# A minibinder against a bacterial NlpC/P60 protein

A proline, set in a strand beside a histidine, marks the site we will examine on a bacterial NlpC/P60 domain-containing protein. Every structure and binding effect here was computed rather than measured, so take each as an educated guess.

The target: MPAEIIISEAVTPEAVVTEARGWLGVPWRHQGRTRSGIDCVGLVVCVARALHLSDYDSTGYSRRAQGQGFVEHFRGNMDGIAILEARPGDVIVFADQAYPCHCGFLTERLGHPHLLHAHATRRQVIEEPYAGEWPEKIKFAFRFRHSGS

The starting minibinder, 69 residues long: QDPTVTVNLFLIMWPKVKKADNEESLEKAMKEGIKEYKKKSGIDISEEEIKDHVEYMRKVWKDHLKRKQ

This is the structural model for those sequences.
């Protein structure tokens, strides 16, 4: 019998979005990785852990770093996705000018794309319409390995 | 509506739409993006569903123009 039915172990995009939404309202904290405080990379790490997708975590980044450590976190654990192929549940990495410095989950609500992210200025995890400053800052997209395949 | 269609159509349209500076060029950009989406995905989206996506994209475009100024 062929073992071609391996995809039953794959985590769906819907499961990723559902887990990420479980973090809404959690306070923002630099390098936070708990329900008491979480940052943008921490949200991605915690979602991956909850879904048993990865235990990888790098804390060598800063919000204002040159971007090498920040982007390498995603490249080491996730599949790079062409931006035009991104879907709900994918992680989007944003850059200010040349330096990647923020990330979040691309989601959908009520027929519109949304961004679910730990927002330093808003001091918590929020889900807001994908609009304003973020569409012009998109730089990379990543997908959890073994999700939706 | 399908969340993947919603998100992916937006992402395909946006690079074209952000270059538009008037209603005529906006309409052209959106039509080109929808055509590209249909070609790449093979998905036949309804005219009613397209209308919703176009309305949202127009709002995002208007905000983008204000931010550029």
């Amino acid at each position: 019998m062929p073992a071609e039915i391996i995809i039953s172990e794959a985590v769906t995009p819907e499961a990723v979005v559902t887990e990420a939404r479980g973090w809404l309202g959690v306070p923002w904290r630099h390098q936070g990785r708990t329900r008491s405080g979480i940052d943008c990379v921490g949200l991605v790490v915690c979602v991956a852990r909850a879904l048993h997708l990865s235990d990888y975590d790098s804390t060598g980044y800063s919000r204002r770093a040159q971007g090498q450590g920040f982007v390498e976190h995603f490249r080491g654990n996730m599949d790079g996705i062409a931006i035009l192929e991104a879907r709900p549940g994918d992680v989007i990495v944003f850059a200010d000018q040349a330096y990647p410095c923020h990330c979040g989950f691309l989601t959908e609500r009520l027929g519109h794309p949304h961004l679910l992210h730990a927002h330093a200025t808003r001091r918590q995890v929020i889900e807001e319409p994908y609009a304003g400053e973020w569409p012009e800052k998109i730089k990379f997209a990543f997908r959890f390995r073994h999700s939706g395949s | 509506q399908d969340p993947t269609v919603t998100v992916n159509l937006f992402l395909i349209m946006w690079p074209k739409v952000k270059k538009a500076d008037n209603e005529e060029s906006l309409e052209k950009a959106m039509k080109e993006g929808i055509k590209e989406y249909k070609k790449k995905s093979g998905i036949d989206i309804s005219e009613e569903e397209i209308k919703d996506h176009v309305e949202y994209m127009r709002k995002v475009w208007k905000d983008h123009l204000k931010r550029k100024q």

That proline was the target's P113, and the binder approached it with helices 1 and 3. Each mutant was made from, and compared with, the best design so far, which I'll call the working design. Changes always belong to the binder, and the residues they touch to the target.

## Around P113, H112 and E108

We begin with F10Y + R67E. F10, in helix 1, lay against P113 and Y130, while R67, in helix 3, rested on G132 and E133. Following these changes, predicted binding was greatly reduced. No reliable placement of the binder emerged. A buried hydroxyl or repulsion from E133 might have been responsible.

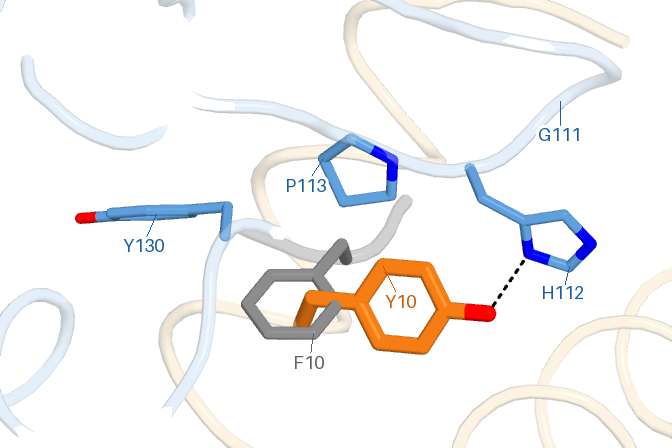
F10Y near P113 and Y130, with the old side chain gray, the new one orange and target residues blue. Throughout, dashed lines are the polar contacts of just the one model drawn; the text follows the consensus of the predictions, so the two can differ.

Next came H53Q, at a helix 3 histidine that only grazed G111. The bottom line: predicted binding was about the same, and the change was not kept. The glutamine hydrogen-bonded to the G111 backbone and the binder's K40 formed a salt bridge with E85, but its Y56 lost a hydrogen bond to the Y130 backbone. Perhaps these cancelled out.

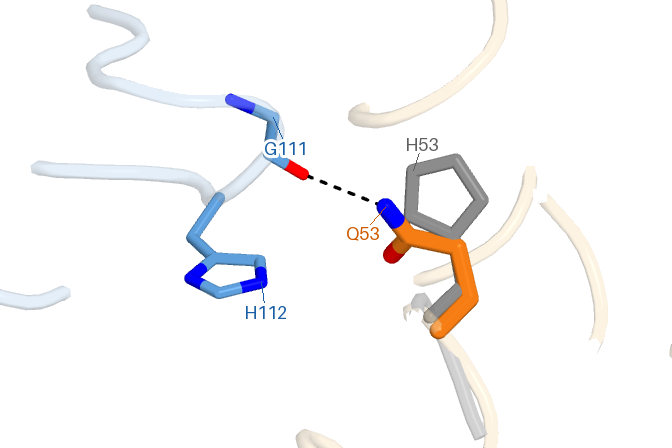
H53Q beside the target's G111 and H112.

H53A + Y56H replaced that same histidine along with Y56, which leaned on H112 and P113 besides bonding to Y130. In their presence, modelled binding appeared sharply diminished. A53 made no lasting contact, and H56 touched and hydrogen-bonded to H112 alone, suggesting that the smaller ring could not span this patch.

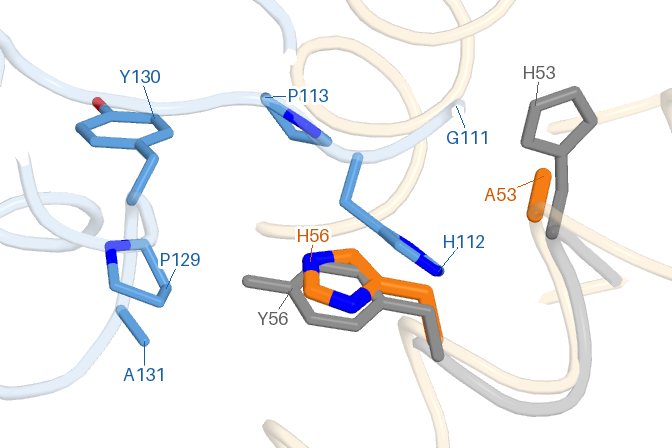
H53A + Y56H near the target's G111, H112, P113 and Y130.

P3A altered a proline that rested on E108, early in helix 1. Following it, predicted binding was reduced. Alanine still reached E108, and the binder's V60 gained A131, but Y56 lost its bond to Y130. Proline's rigidity may have helped set the start of the helix.

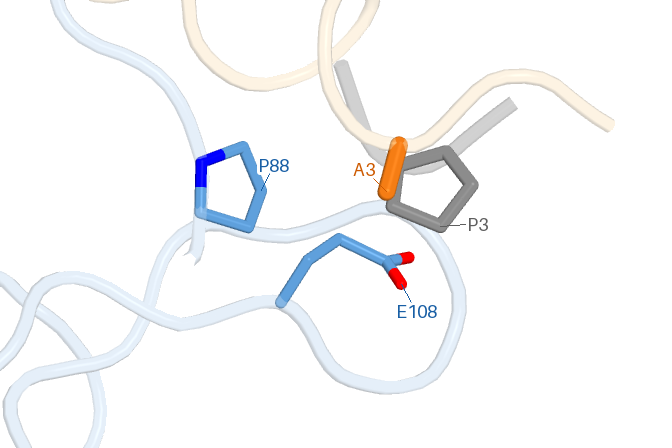
P3A with the target's P88 and E108.

## From the R87 loop to the strands

In T4I + L65I, the old threonine just brushed R87 and P88, and the helix 3 leucine had no regular partner. The bottom line was improved predicted binding, and this became the working design. I4 settled against R87, plausibly using the arginine's hydrocarbon stem, while I65 stayed clear of the target. Neither change was tested alone.

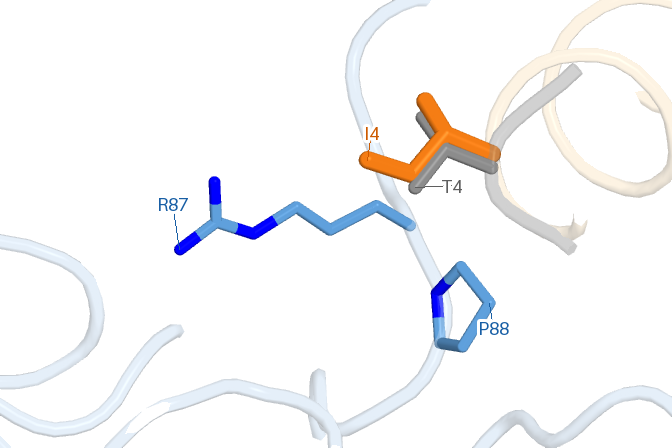
T4I beside the target's R87 and P88.

V7I + Y56S replaced a valine nestled among R87, P88, L106 and P113, and the tyrosine covering H112 and P113. With both present, computed binding appeared much diminished. I7 kept all but R87, S56 hardly reached H112, and the binder's L11 left A86. Losing the ring probably hurt, though a bulkier residue 7 may have too.

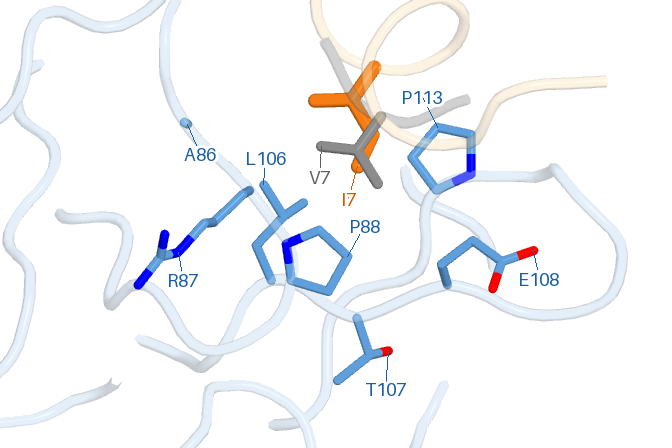
V7I among the target's R87, P88, L106 and P113.

P3S + E36D changed the proline on E108 and a helix 2 glutamate with no stable target contact. Following this pair, predicted binding fell steeply. S3 still met E108 and D36 remained unengaged, but the binder's V7 lost P113. That again fitted a shaping role for proline, although aspartate could also have weakened helix 2.

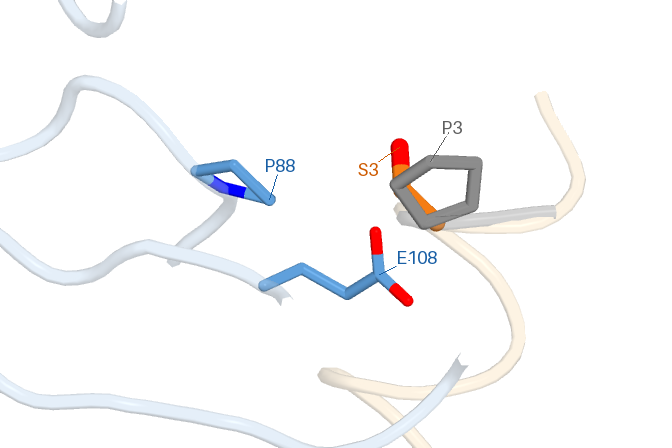
P3S with the target's P88 and E108.

K40R + Y56F involved a helix 2 lysine hydrogen-bonded to the L84 backbone, and the tyrosine on H112 and P113. The verdict was better predicted binding, and both changes were carried forward. R40 lay against L84 without that bond, F56 added P129 to its partners, and the binder's I4 slipped off R87. A ring without a hydroxyl may have suited these prolines better, though R40 could share the credit.

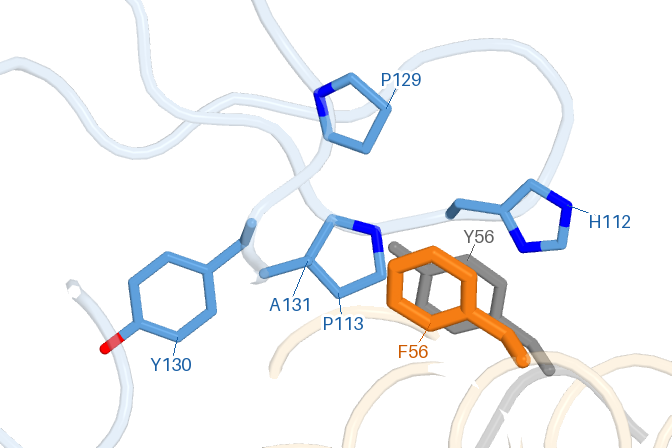
Y56F against the target's H112, P113 and P129.

T6S + F56Y restored that hydroxyl and trimmed a threonine touching E108, G111, H112 and P113. In their presence, modelled binding appeared diminished. S6 kept only G111, hydrogen-bonding to its backbone. Y56 gave up P129, and the binder's D63 lost a bond to the G132 backbone. Reduced packing at either changed position could explain the result.

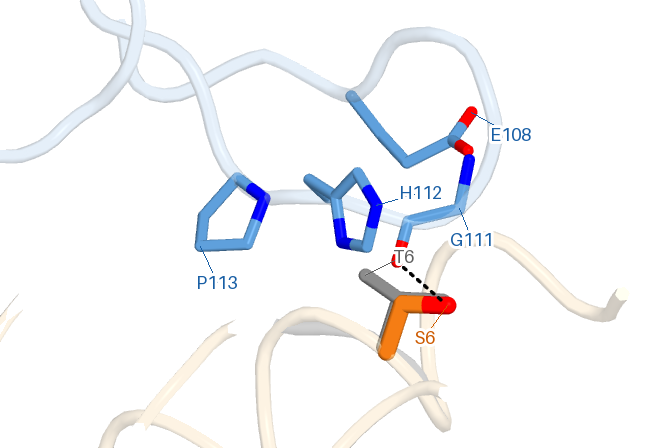
T6S near the target's E108, G111, H112 and P113.

I4L + V7L put leucines where I4 skimmed R87 and P88, and where V7 sat among those residues, L106 and P113. Following the swap, expected binding was greatly reduced. The binder had no dependable position, leaving no contacts to interpret. Both mutants that enlarged V7 fared badly, hinting at a tight space, but each carried a second change.

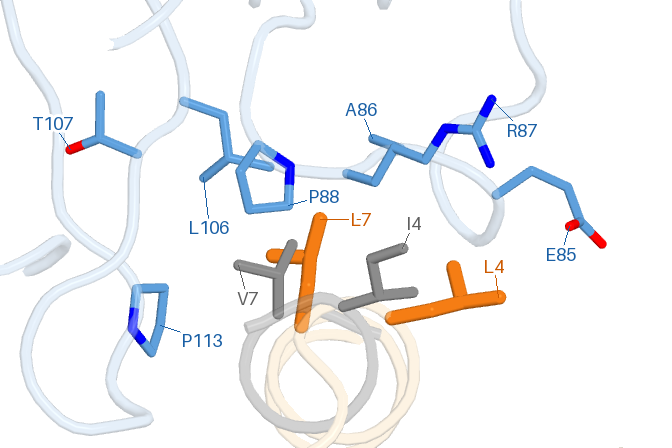
I4L + V7L by the target's R87, P88, L106 and P113.

## Along L84, E85 and A86

L11W enlarged a helix 1 leucine that touched A86. The bottom line: far poorer predicted binding. Tryptophan reached I83, L84, A86, L106, Y130 and I138, and hydrogen-bonded to the A86 backbone. But elsewhere in the binder, V7 lost P113, N8 lost its own bond to A86, and H64 left E136. The big ring seemingly made its contacts by levering other residues away.

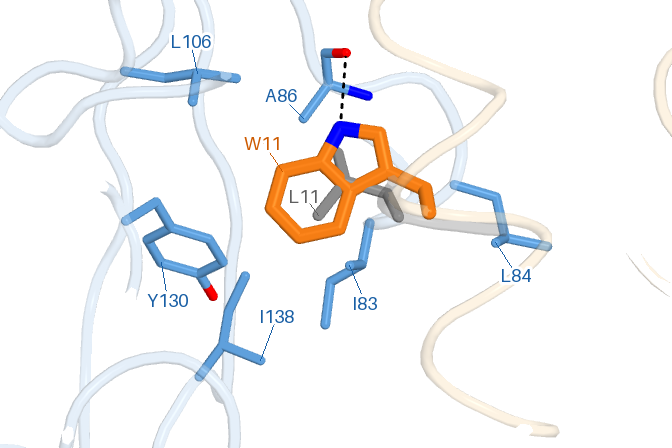
L11W amid the target's I83, L84, A86, L106, Y130 and I138.

L11Y + I12V changed the same leucine on A86 and its neighbour, which rested on L84. With these in place, computed binding appeared severely diminished. No trustworthy complex was predicted. Crowding at position 11 would agree with the tryptophan result, but shortening I12 may also have mattered.

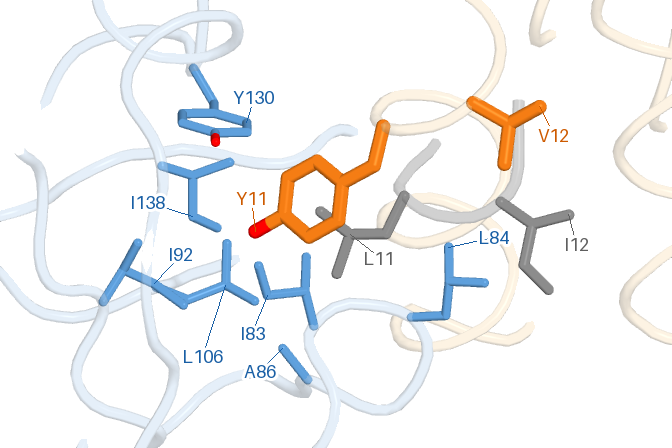
L11Y + I12V near the target's L84, A86 and Y130.

N8Q lengthened an asparagine hydrogen-bonded to the A86 backbone. Following this change, predicted binding was enhanced, and it joined the working design. Glutamine bonded to the backbones of both E85 and A86 and lay along E85. The binder's I4 regained R87, while L11 left A86. The extra methylene probably let the amide reach more of the target's backbone.

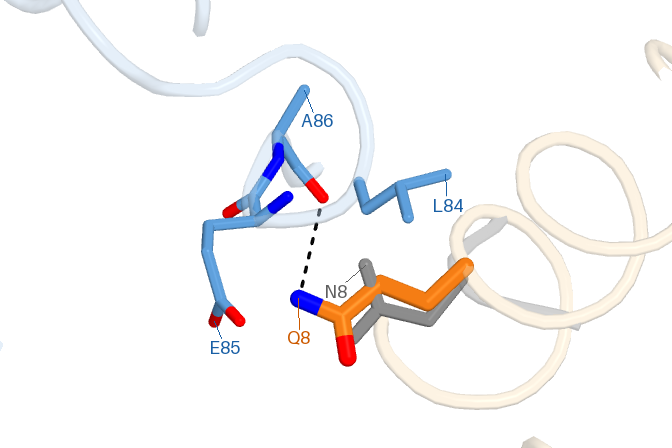
N8Q beside the target's L84, E85 and A86.

I4E + Q8W replaced the isoleucine on R87 and that glutamine on E85 and A86. The upshot was much poorer predicted binding. E4 formed a salt bridge with R87, and W8 bonded to the L84 backbone instead. The binder's L11 recovered A86, but I12 lost L84. The new charge pair apparently could not make up for the lost glutamine bonds, though the changes were not separated.

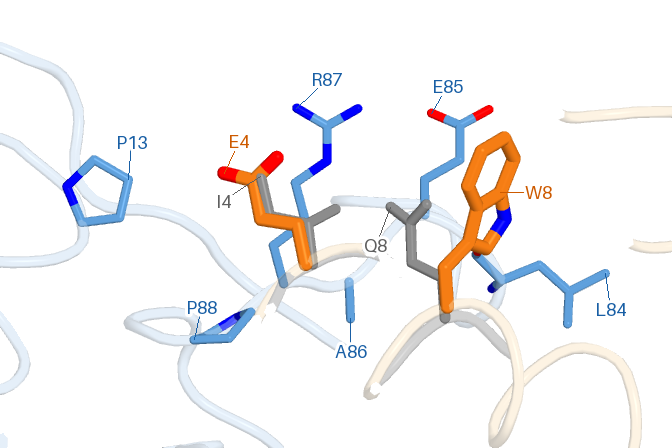
I4E + Q8W along the target's L84, E85, A86 and R87.

## The Y130 and G111 loops

Q8V + F10W removed the same amide and enlarged the ring touching P113, Y130 and P135. In their presence, modelled binding appeared strongly diminished. V8 met L84, W10 traded P135 for A131, and the binder shifted. Its W14 gained A131 and a bond to the G132 backbone, and K18 paired with E136, but P3 and T6 left E108 and I4 left R87. Either change might have pulled the start of helix 1 away.

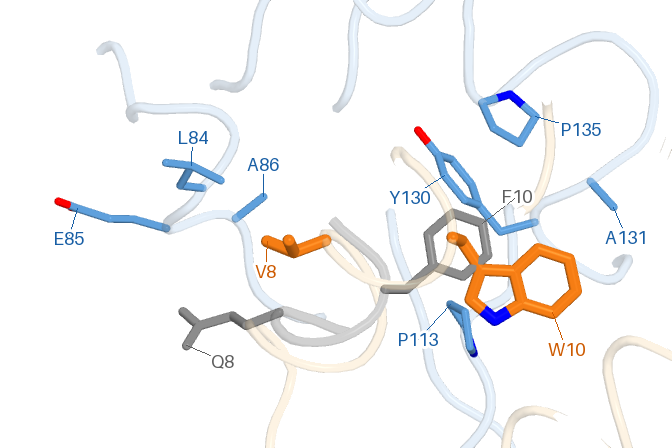
Q8V + F10W near the target's L84, E85, P113, Y130 and A131.

K35E + H53S altered a helix 2 lysine with no persistent partner and the histidine at the edge of G111. Following these changes, predicted binding was essentially unaltered, and neither was kept. Neither new residue held on to the target, consistent with both positions being peripheral.

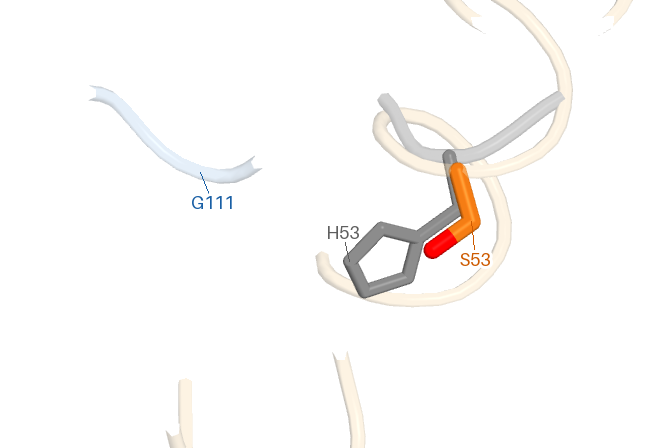
H53S near the target's G111.

## The interface as a whole

The best design carried T4I + N8Q + K40R + Y56F + L65I. It was predicted to bind far better than the start, through a confidently modelled interface.

Its sequence: QDPIVTVQLFLIMWPKVKKADNEESLEKAMKEGIKEYKKRSGIDISEEEIKDHVEFMRKVWKDHIKRKQ

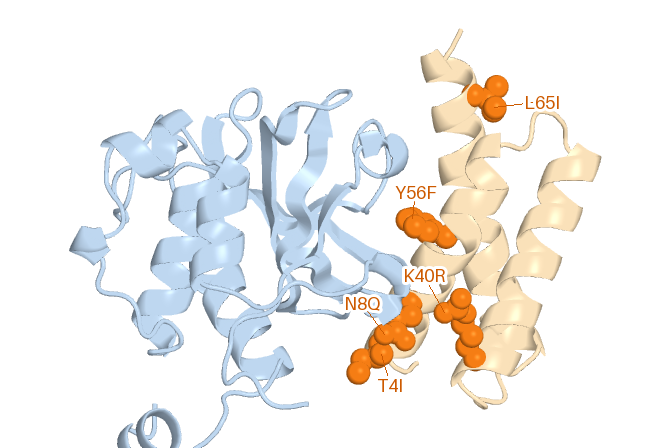
The whole final complex, with the target pale blue, the binder pale orange and side chains that differ from the start as orange spheres.

So what did this target want? The predictions favored closely fitted packing around its P113: on the binder, a small valine at 7 and phenylalanines at 10 and 56. They favored glutamine at 8 for the E85 and A86 backbones, the only gain traced to a single change. Proline at 3 and, less certainly, threonine at 6 suited the E108 edge, while isoleucines at 4 and 12 covered R87 and L84. The binder's W14, V60, H64 and R67 lined the stretch from A131 to E136, though none was tested alone.

The predictions argued against bulky rings at 11 and, from paired changes, against enlarging 7 or 10, shrinking 56, or removing the amide at 8. Extra contacts offered no predicted benefit when they came at the cost of those that seated helix 1.